# Fitting a minibinder to a 4'-phosphopantetheinyl transferase

How does a small protein cover a surface that is both oily and charged? Burying hydrophobic side chains is generally favorable, but burying a carboxylate strips away its water, a cost that a polar partner must repay. The site on our target, a 4'-phosphopantetheinyl transferase superfamily protein from a Clostridiaceae bacterium, presents both kinds of group, along with exposed loop backbone.

Target sequence: MISIETYIMDTEIISDERLYHRLLTNMPAYRQEKIRSYIFEKDRLLSLGAGALLAYSLGSRGISEHRDIQLGDNGKPYLSSRLHYNISHSGSKIVCSFSEQEVGVDLEQILPVDDSLIRQVCVASEQAHLLQLEPEAQGREFFVLWTAKESYMKLRGTGLALPPKQLELIFGDPLRIRDAGTSSNVQFRRYPLENYCLTVCSEHADFADSLISIDNPDELKAIFS

Starting 80-residue minibinder: MKKDKKKFNLEAILYRLMKIELKFSRSKEDPKETVERFDFEAEELIEEAKRRGAPKSIIREAKKIARELKKELKEKLGLD

All structures and outcomes here are computed predictions, and none has been confirmed by experiment. The binder's first helix lies against target Leu117, Trp146 and Glu150, while its second reaches the loop around target Phe40. Each candidate changes binder residues in the best design so far, the incumbent.

## Glu21→Arg

Would you expect Glu21→Arg to push the predicted affinity up or down? Up. Neither side chain holds a steady target contact from this first-helix position, so direct contacts don't explain the gain.

Elsewhere, binder Tyr15 gains a hydrogen bond to target Trp146, and binder Ala12 and Ile13 meet target Pro163 and Leu160, respectively, although binder Arg16 loses its packing against target Gly159. The charge reversal may help the helix settle differently. Arg21 carries forward.

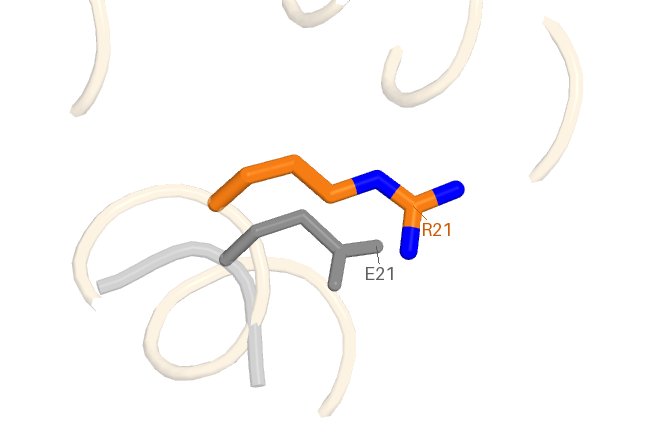
Glu21→Arg, with the old side chain gray and the new one orange; target residues, blue in close-ups, are too distant to appear here. Here and below, any dashes link polar atoms that lie close in one sampled model; only those that persist from model to model count as bonds in the text.

## Arg52→Tyr

Where does the Arg52→Tyr candidate land relative to the incumbent? Below it, in the prediction. On the second helix, arginine rests against target Leu160, whereas tyrosine only grazes target Asn74. Binder Ala12 also loses target Ala161, Leu162 and Pro163. Loosening this loop seems to outweigh new packing by binder Tyr15 and Leu22, and Arg52 stays.

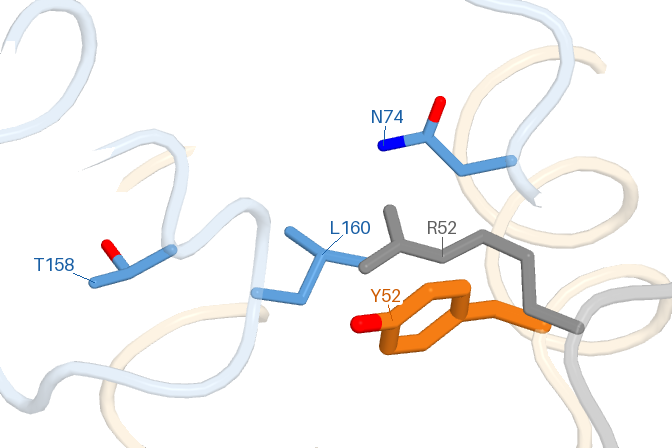
Arg52→Tyr beside target Asn74, Thr158 and Leu160.

## Leu22→Phe

Is Leu22→Phe an upgrade for predicted binding? Yes, it is. From the first helix, leucine reaches target Leu117, while phenylalanine also reaches target Val113, Phe143 and Trp146. The broader ring probably fills this hydrophobic pocket better and suits its aromatic walls.

Binder Leu14 and Tyr15 also pick up target Gln120, and binder Met18 meets target Ser116. Phe22 joins the incumbent.

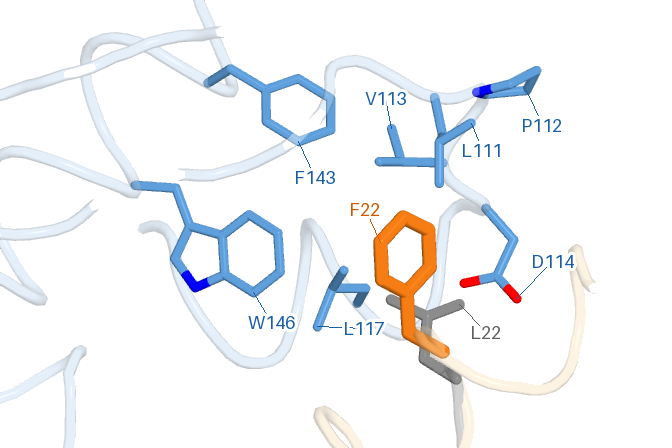
Leu22→Phe among target Val113, Leu117, Phe143 and Trp146.

## Lys7→Ala, Ala12→Asp and Tyr15→Lys

Should a candidate with Lys7→Ala, Ala12→Asp and Tyr15→Lys keep, gain or lose binding? It is predicted to lose a great deal. The binder cannot be placed reliably, so only the old contacts offer clues.

Loop residue Lys7 merely brushes target Ala161, but Ala12 nestles against target residues Leu160 through Pro163. Tyr15 lies against target Val121 and Pro164 and hydrogen-bonds to target Trp146 and Glu150. Crowding a carboxylate against the loop or removing the ring could each be costly, though their effects cannot be separated. All three changes are dropped.

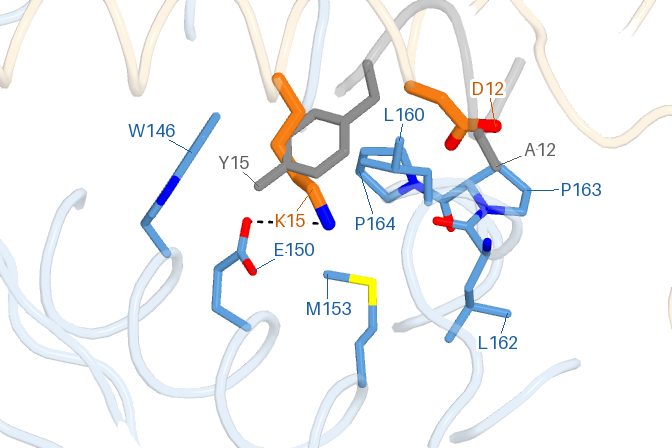
Tyr15→Lys and Ala12→Asp with target Trp146, Glu150, Leu160 and Pro163.

## Arg16→Lys, Phe22→Arg and Glu33→Ala

Which way do Arg16→Lys, Phe22→Arg and Glu33→Ala move the modelled affinity? Down. Lys16 touches target Gly159 but lacks arginine's hydrogen bond to that backbone and its salt bridge to target Glu150. Arg22 bonds to the backbone of target Pro112 and keeps Leu117, yet gives up the rest of the pocket. Ala33 still touches target Phe40.

The losses at positions 16 and 22 are both plausible causes. The incumbent stands.

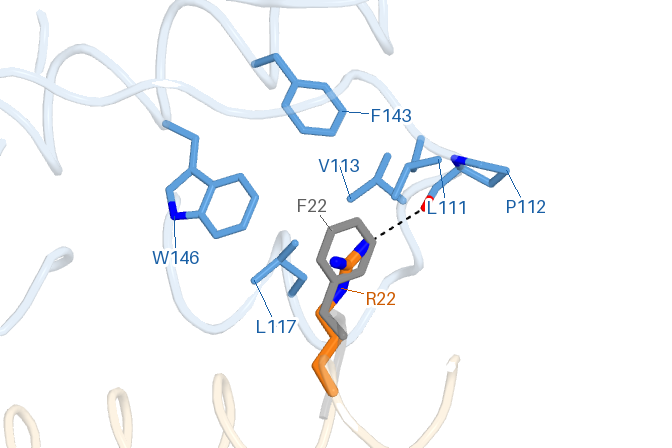
Phe22→Arg with target Pro112, Leu117, Phe143 and Trp146.

## Ala12→Pro, Phe40→Tyr and Glu41→Asn

Where would you place Ala12→Pro, Phe40→Tyr and Glu41→Asn against the incumbent? On par, as computed. Pro12, also compact and nonpolar, keeps alanine's loop contacts. Binder Tyr40 hydrogen-bonds to the backbone of target Ser37, and Asn41 removes a negative charge near target Asp43.

Binder Lys23 gains a salt bridge to target Glu108, but binder Phe8 and Asn9 let go of target Leu160. Gains and losses may cancel, and nothing is adopted.

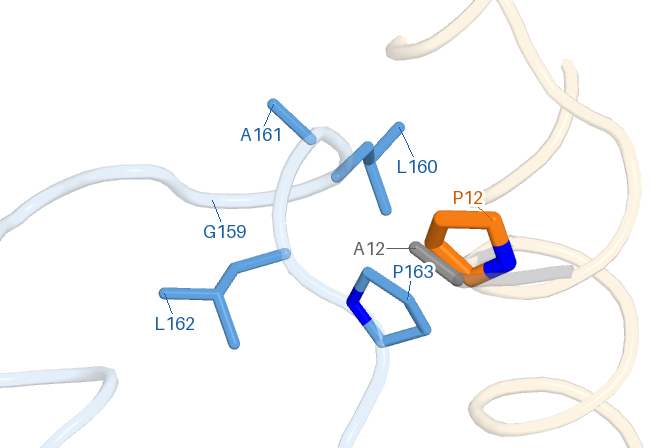
Ala12→Pro against target Leu160, Ala161, Leu162 and Pro163.

## Asp4→Phe

Does Asp4→Phe improve on the incumbent's predicted binding? No, it's a sideways move. Neither residue finds a lasting target contact from the binder's opening loop, so the ring presumably has nothing to bury itself against. Asp4 remains.

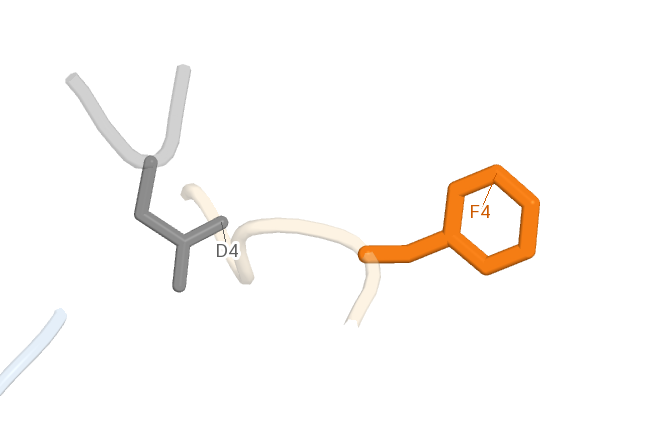
Asp4→Phe, with the old binder laid onto the new pose and no target residue near enough to draw.

## Glu29→Thr, Phe40→Tyr and Ala49→Lys

With Glu29→Thr, Phe40→Tyr and Ala49→Lys, is binding expected to hold, rise or fall? It is likely to fall. Thr29, in a binder loop, still touches target Lys42 but cannot form glutamate's salt bridge. Tyr40 again bonds to target Ser37, trading target Tyr38 for target Phe40, and Lys49 loses alanine's faint touch on target Leu160.

Binder Phe8 and Asn9 release target Leu160 too. That release and Tyr40 both appeared earlier without a net cost, which tentatively points to position 29 or 49. None of the changes is kept.

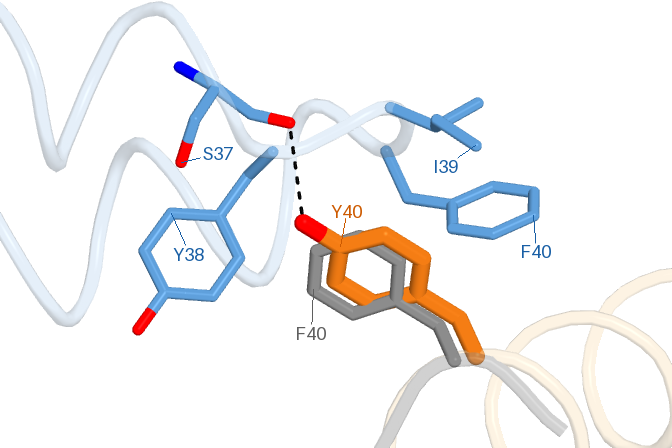
Binder Phe40→Tyr beside target Ser37, Tyr38, Ile39 and Phe40.

## Glu11→Gln

Do you think Glu11→Gln sends the computed affinity up or down? Neither, it seems. Early in the first helix, glutamate leans on target Pro163, while glutamine only skims that proline and target Gln120. The charge has no salt bridge to lose and appears to matter little. Glu11 stays.

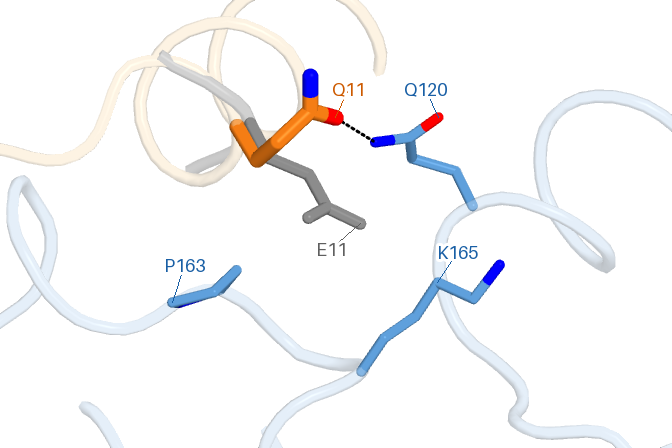
Glu11→Gln near target Gln120, Pro163 and Lys165.

## Asn9→Met

Does Asn9→Met land above or below the incumbent? It is predicted to draw level. Just before the first helix, asparagine shares a backbone-to-backbone hydrogen bond with target Leu160 and lies against target Ala161 and Pro163. Methionine keeps only a glancing contact with that leucine.

New contacts may compensate, as binder Phe8 shifts to target Pro163 and Gln166 and binder Leu45 meets target Leu160. Asn9 is retained.

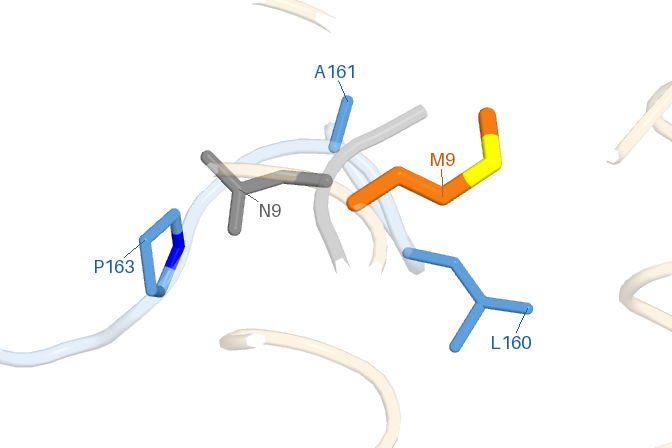
Asn9→Met beside target Leu160, Ala161 and Pro163.

## Tyr15→Arg, Lys19→Tyr and Glu36→Ile

Do Tyr15→Arg, Lys19→Tyr and Glu36→Ile add up to an upgrade? No, predicted binding is about the same. Arg15 lies along target Trp146 and Pro164 and forms a salt bridge with target Glu150. Tyr19 gives up lysine's bridges to target Glu108 and Glu150, but hydrogen-bonds to the former and packs against target Phe143 and Trp146. Ile36 keeps the contact with target Phe40.

In effect, a ring and a positive charge trade places, which may preserve the chemistry this patch needs. The incumbent is unchanged.

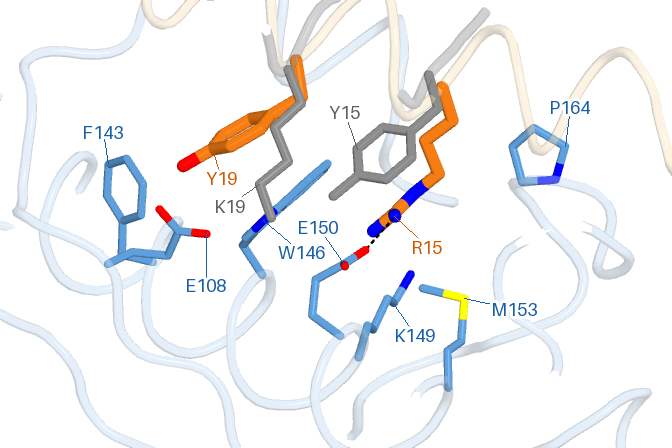
Tyr15→Arg and Lys19→Tyr with target Glu108, Phe143, Trp146 and Glu150.

## Met1→Leu, Tyr15→His and Arg26→Glu

Is the Met1→Leu, Tyr15→His and Arg26→Glu candidate expected to keep, gain or lose binding? It is expected to lose heavily. Leu1, like methionine, hardly reaches target Arg156. The shorter His15 keeps target Val121 and Pro164 but loses the hydrogen bonds to target Trp146 and Glu150. Glu26 retains target Leu111 but neither covers target Pro112 nor bonds to its backbone.

Binder Arg16 also loses its bond to target Gly159. These missing hydrogen bonds could together explain the drop, and the candidate is set aside.

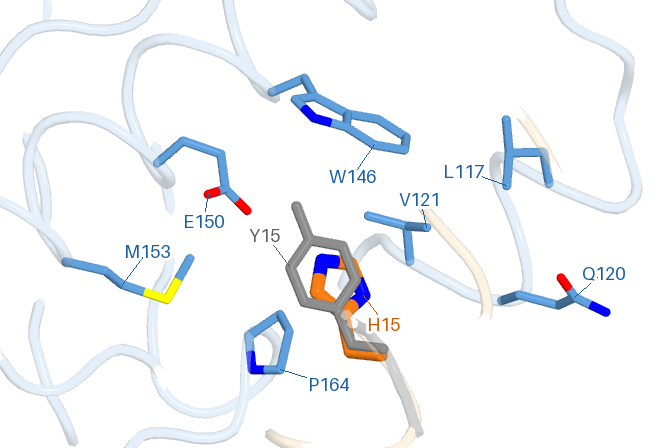
Tyr15→His among target Val121, Trp146, Glu150 and Pro164.

## Phe8→Pro, Arg26→His and Leu69→Glu

Do Phe8→Pro, Arg26→His and Leu69→Glu raise or lower the predicted affinity? They raise it. Pro8 keeps the contact with target Leu160 and may stiffen the binder's loop. His26 preserves arginine's packing against target Leu111 and Pro112 and its bond to that proline's backbone, perhaps because both side chains can donate a hydrogen bond. Position 69, on the third helix, has no steady target contact before or after.

Binder Met18, Phe22 and Leu45 gain target Leu117, Leu111 and Leu160, respectively. No single change can take the credit, and all three carry forward.

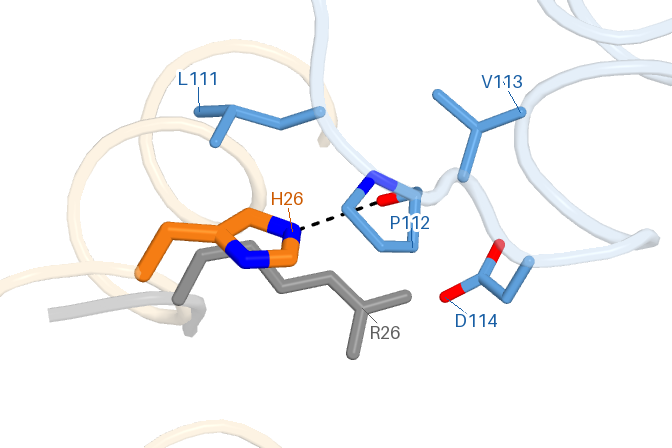
Arg26→His beside target Leu111, Pro112, Val113 and Asp114.

## Glu33→Arg

How does Glu33→Arg rank against the incumbent? On par, by prediction. Both side chains reach from the second helix to rest on target Phe40, as alanine did earlier, suggesting that this contact is indifferent to charge. Glu33 stays.

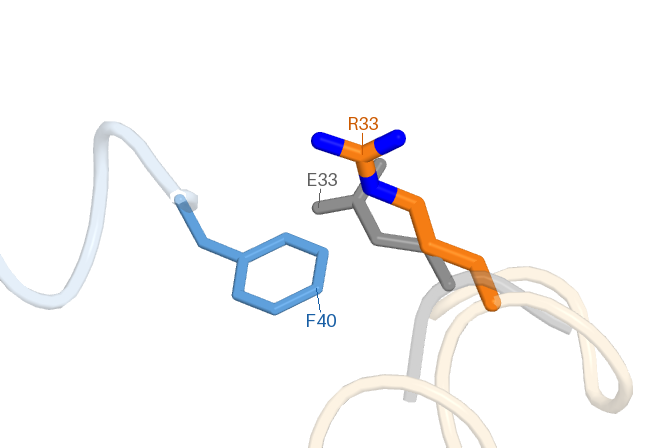
Glu33→Arg against target Phe40.

## Asp4→Asn, Glu11→Gln and Ile13→Tyr

Is combining Asp4→Asn, Glu11→Gln and Ile13→Tyr an upgrade for binding? No, it's a predicted downgrade. Contacts at these positions don't explain it: Asn4 still has no steady partner, Gln11 keeps target Pro163, and Tyr13 grazes target Leu160 as isoleucine does.

Binder Pro8 does lose target Leu160, while binder Lys6 gains target Ala161. The bulkier Tyr13 might disturb the neighboring loop, but it is never tested alone. The incumbent holds.

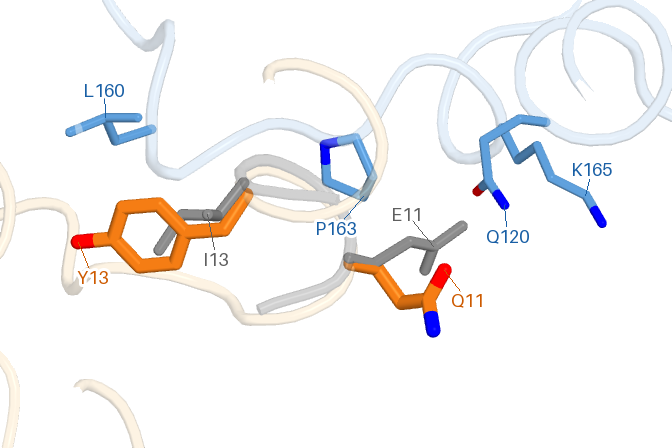
Glu11→Gln and Ile13→Tyr with target Gln120, Leu160, Pro163 and Lys165.

## What this target asks of a binder

The best design carries Phe8→Pro, Glu21→Arg, Leu22→Phe, Arg26→His and Leu69→Glu. Its predicted binding is far better than the starting design's, with a confidently modelled interface in which binder Arg21 now forms a salt bridge with target Asp114.

Final sequence: MKKDKKKPNLEAILYRLMKIRFKFSHSKEDPKETVERFDFEAEELIEEAKRRGAPKSIIREAKKIAREEKKELKEKLGLD

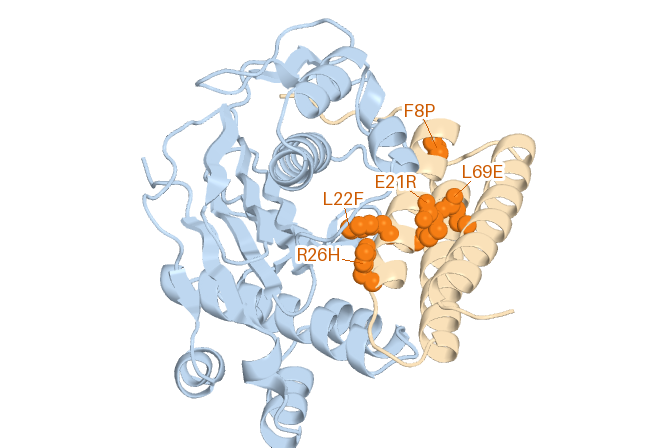
The final complex, with the target pale blue, the binder pale orange and the side chains that differ from the start as orange spheres.

The predictions favor an interface carried by the binder's first helix. The clearest single-change lessons are phenylalanine at 22, filling the pocket by target Phe143 and Trp146, and arginine over glutamate at 21.

Combined changes suggest the rest of the helix's needs. Position 12 suits a compact nonpolar residue, and 26 a hydrogen-bond donor for the backbone of target Pro112. Binder Tyr15, Arg16 and Lys19 offer a ring, hydrogen bonds and positive charge to the patch formed by target Trp146, Glu108 and Glu150, and arginine at 15 with tyrosine at 19 appears comparable. Around the helix, the predictions favor keeping target Leu160 covered, while the single changes tried at binder positions 4, 9, 11 and 33 make little difference.

They disfavor tyrosine at 52 and, with blame less certain, aspartate at 12, lysine or histidine at 15, lysine at 16, arginine at 22 and glutamate at 26. Overall, the favored binder fills the oily pocket while giving the acids and backbone beside it polar partners.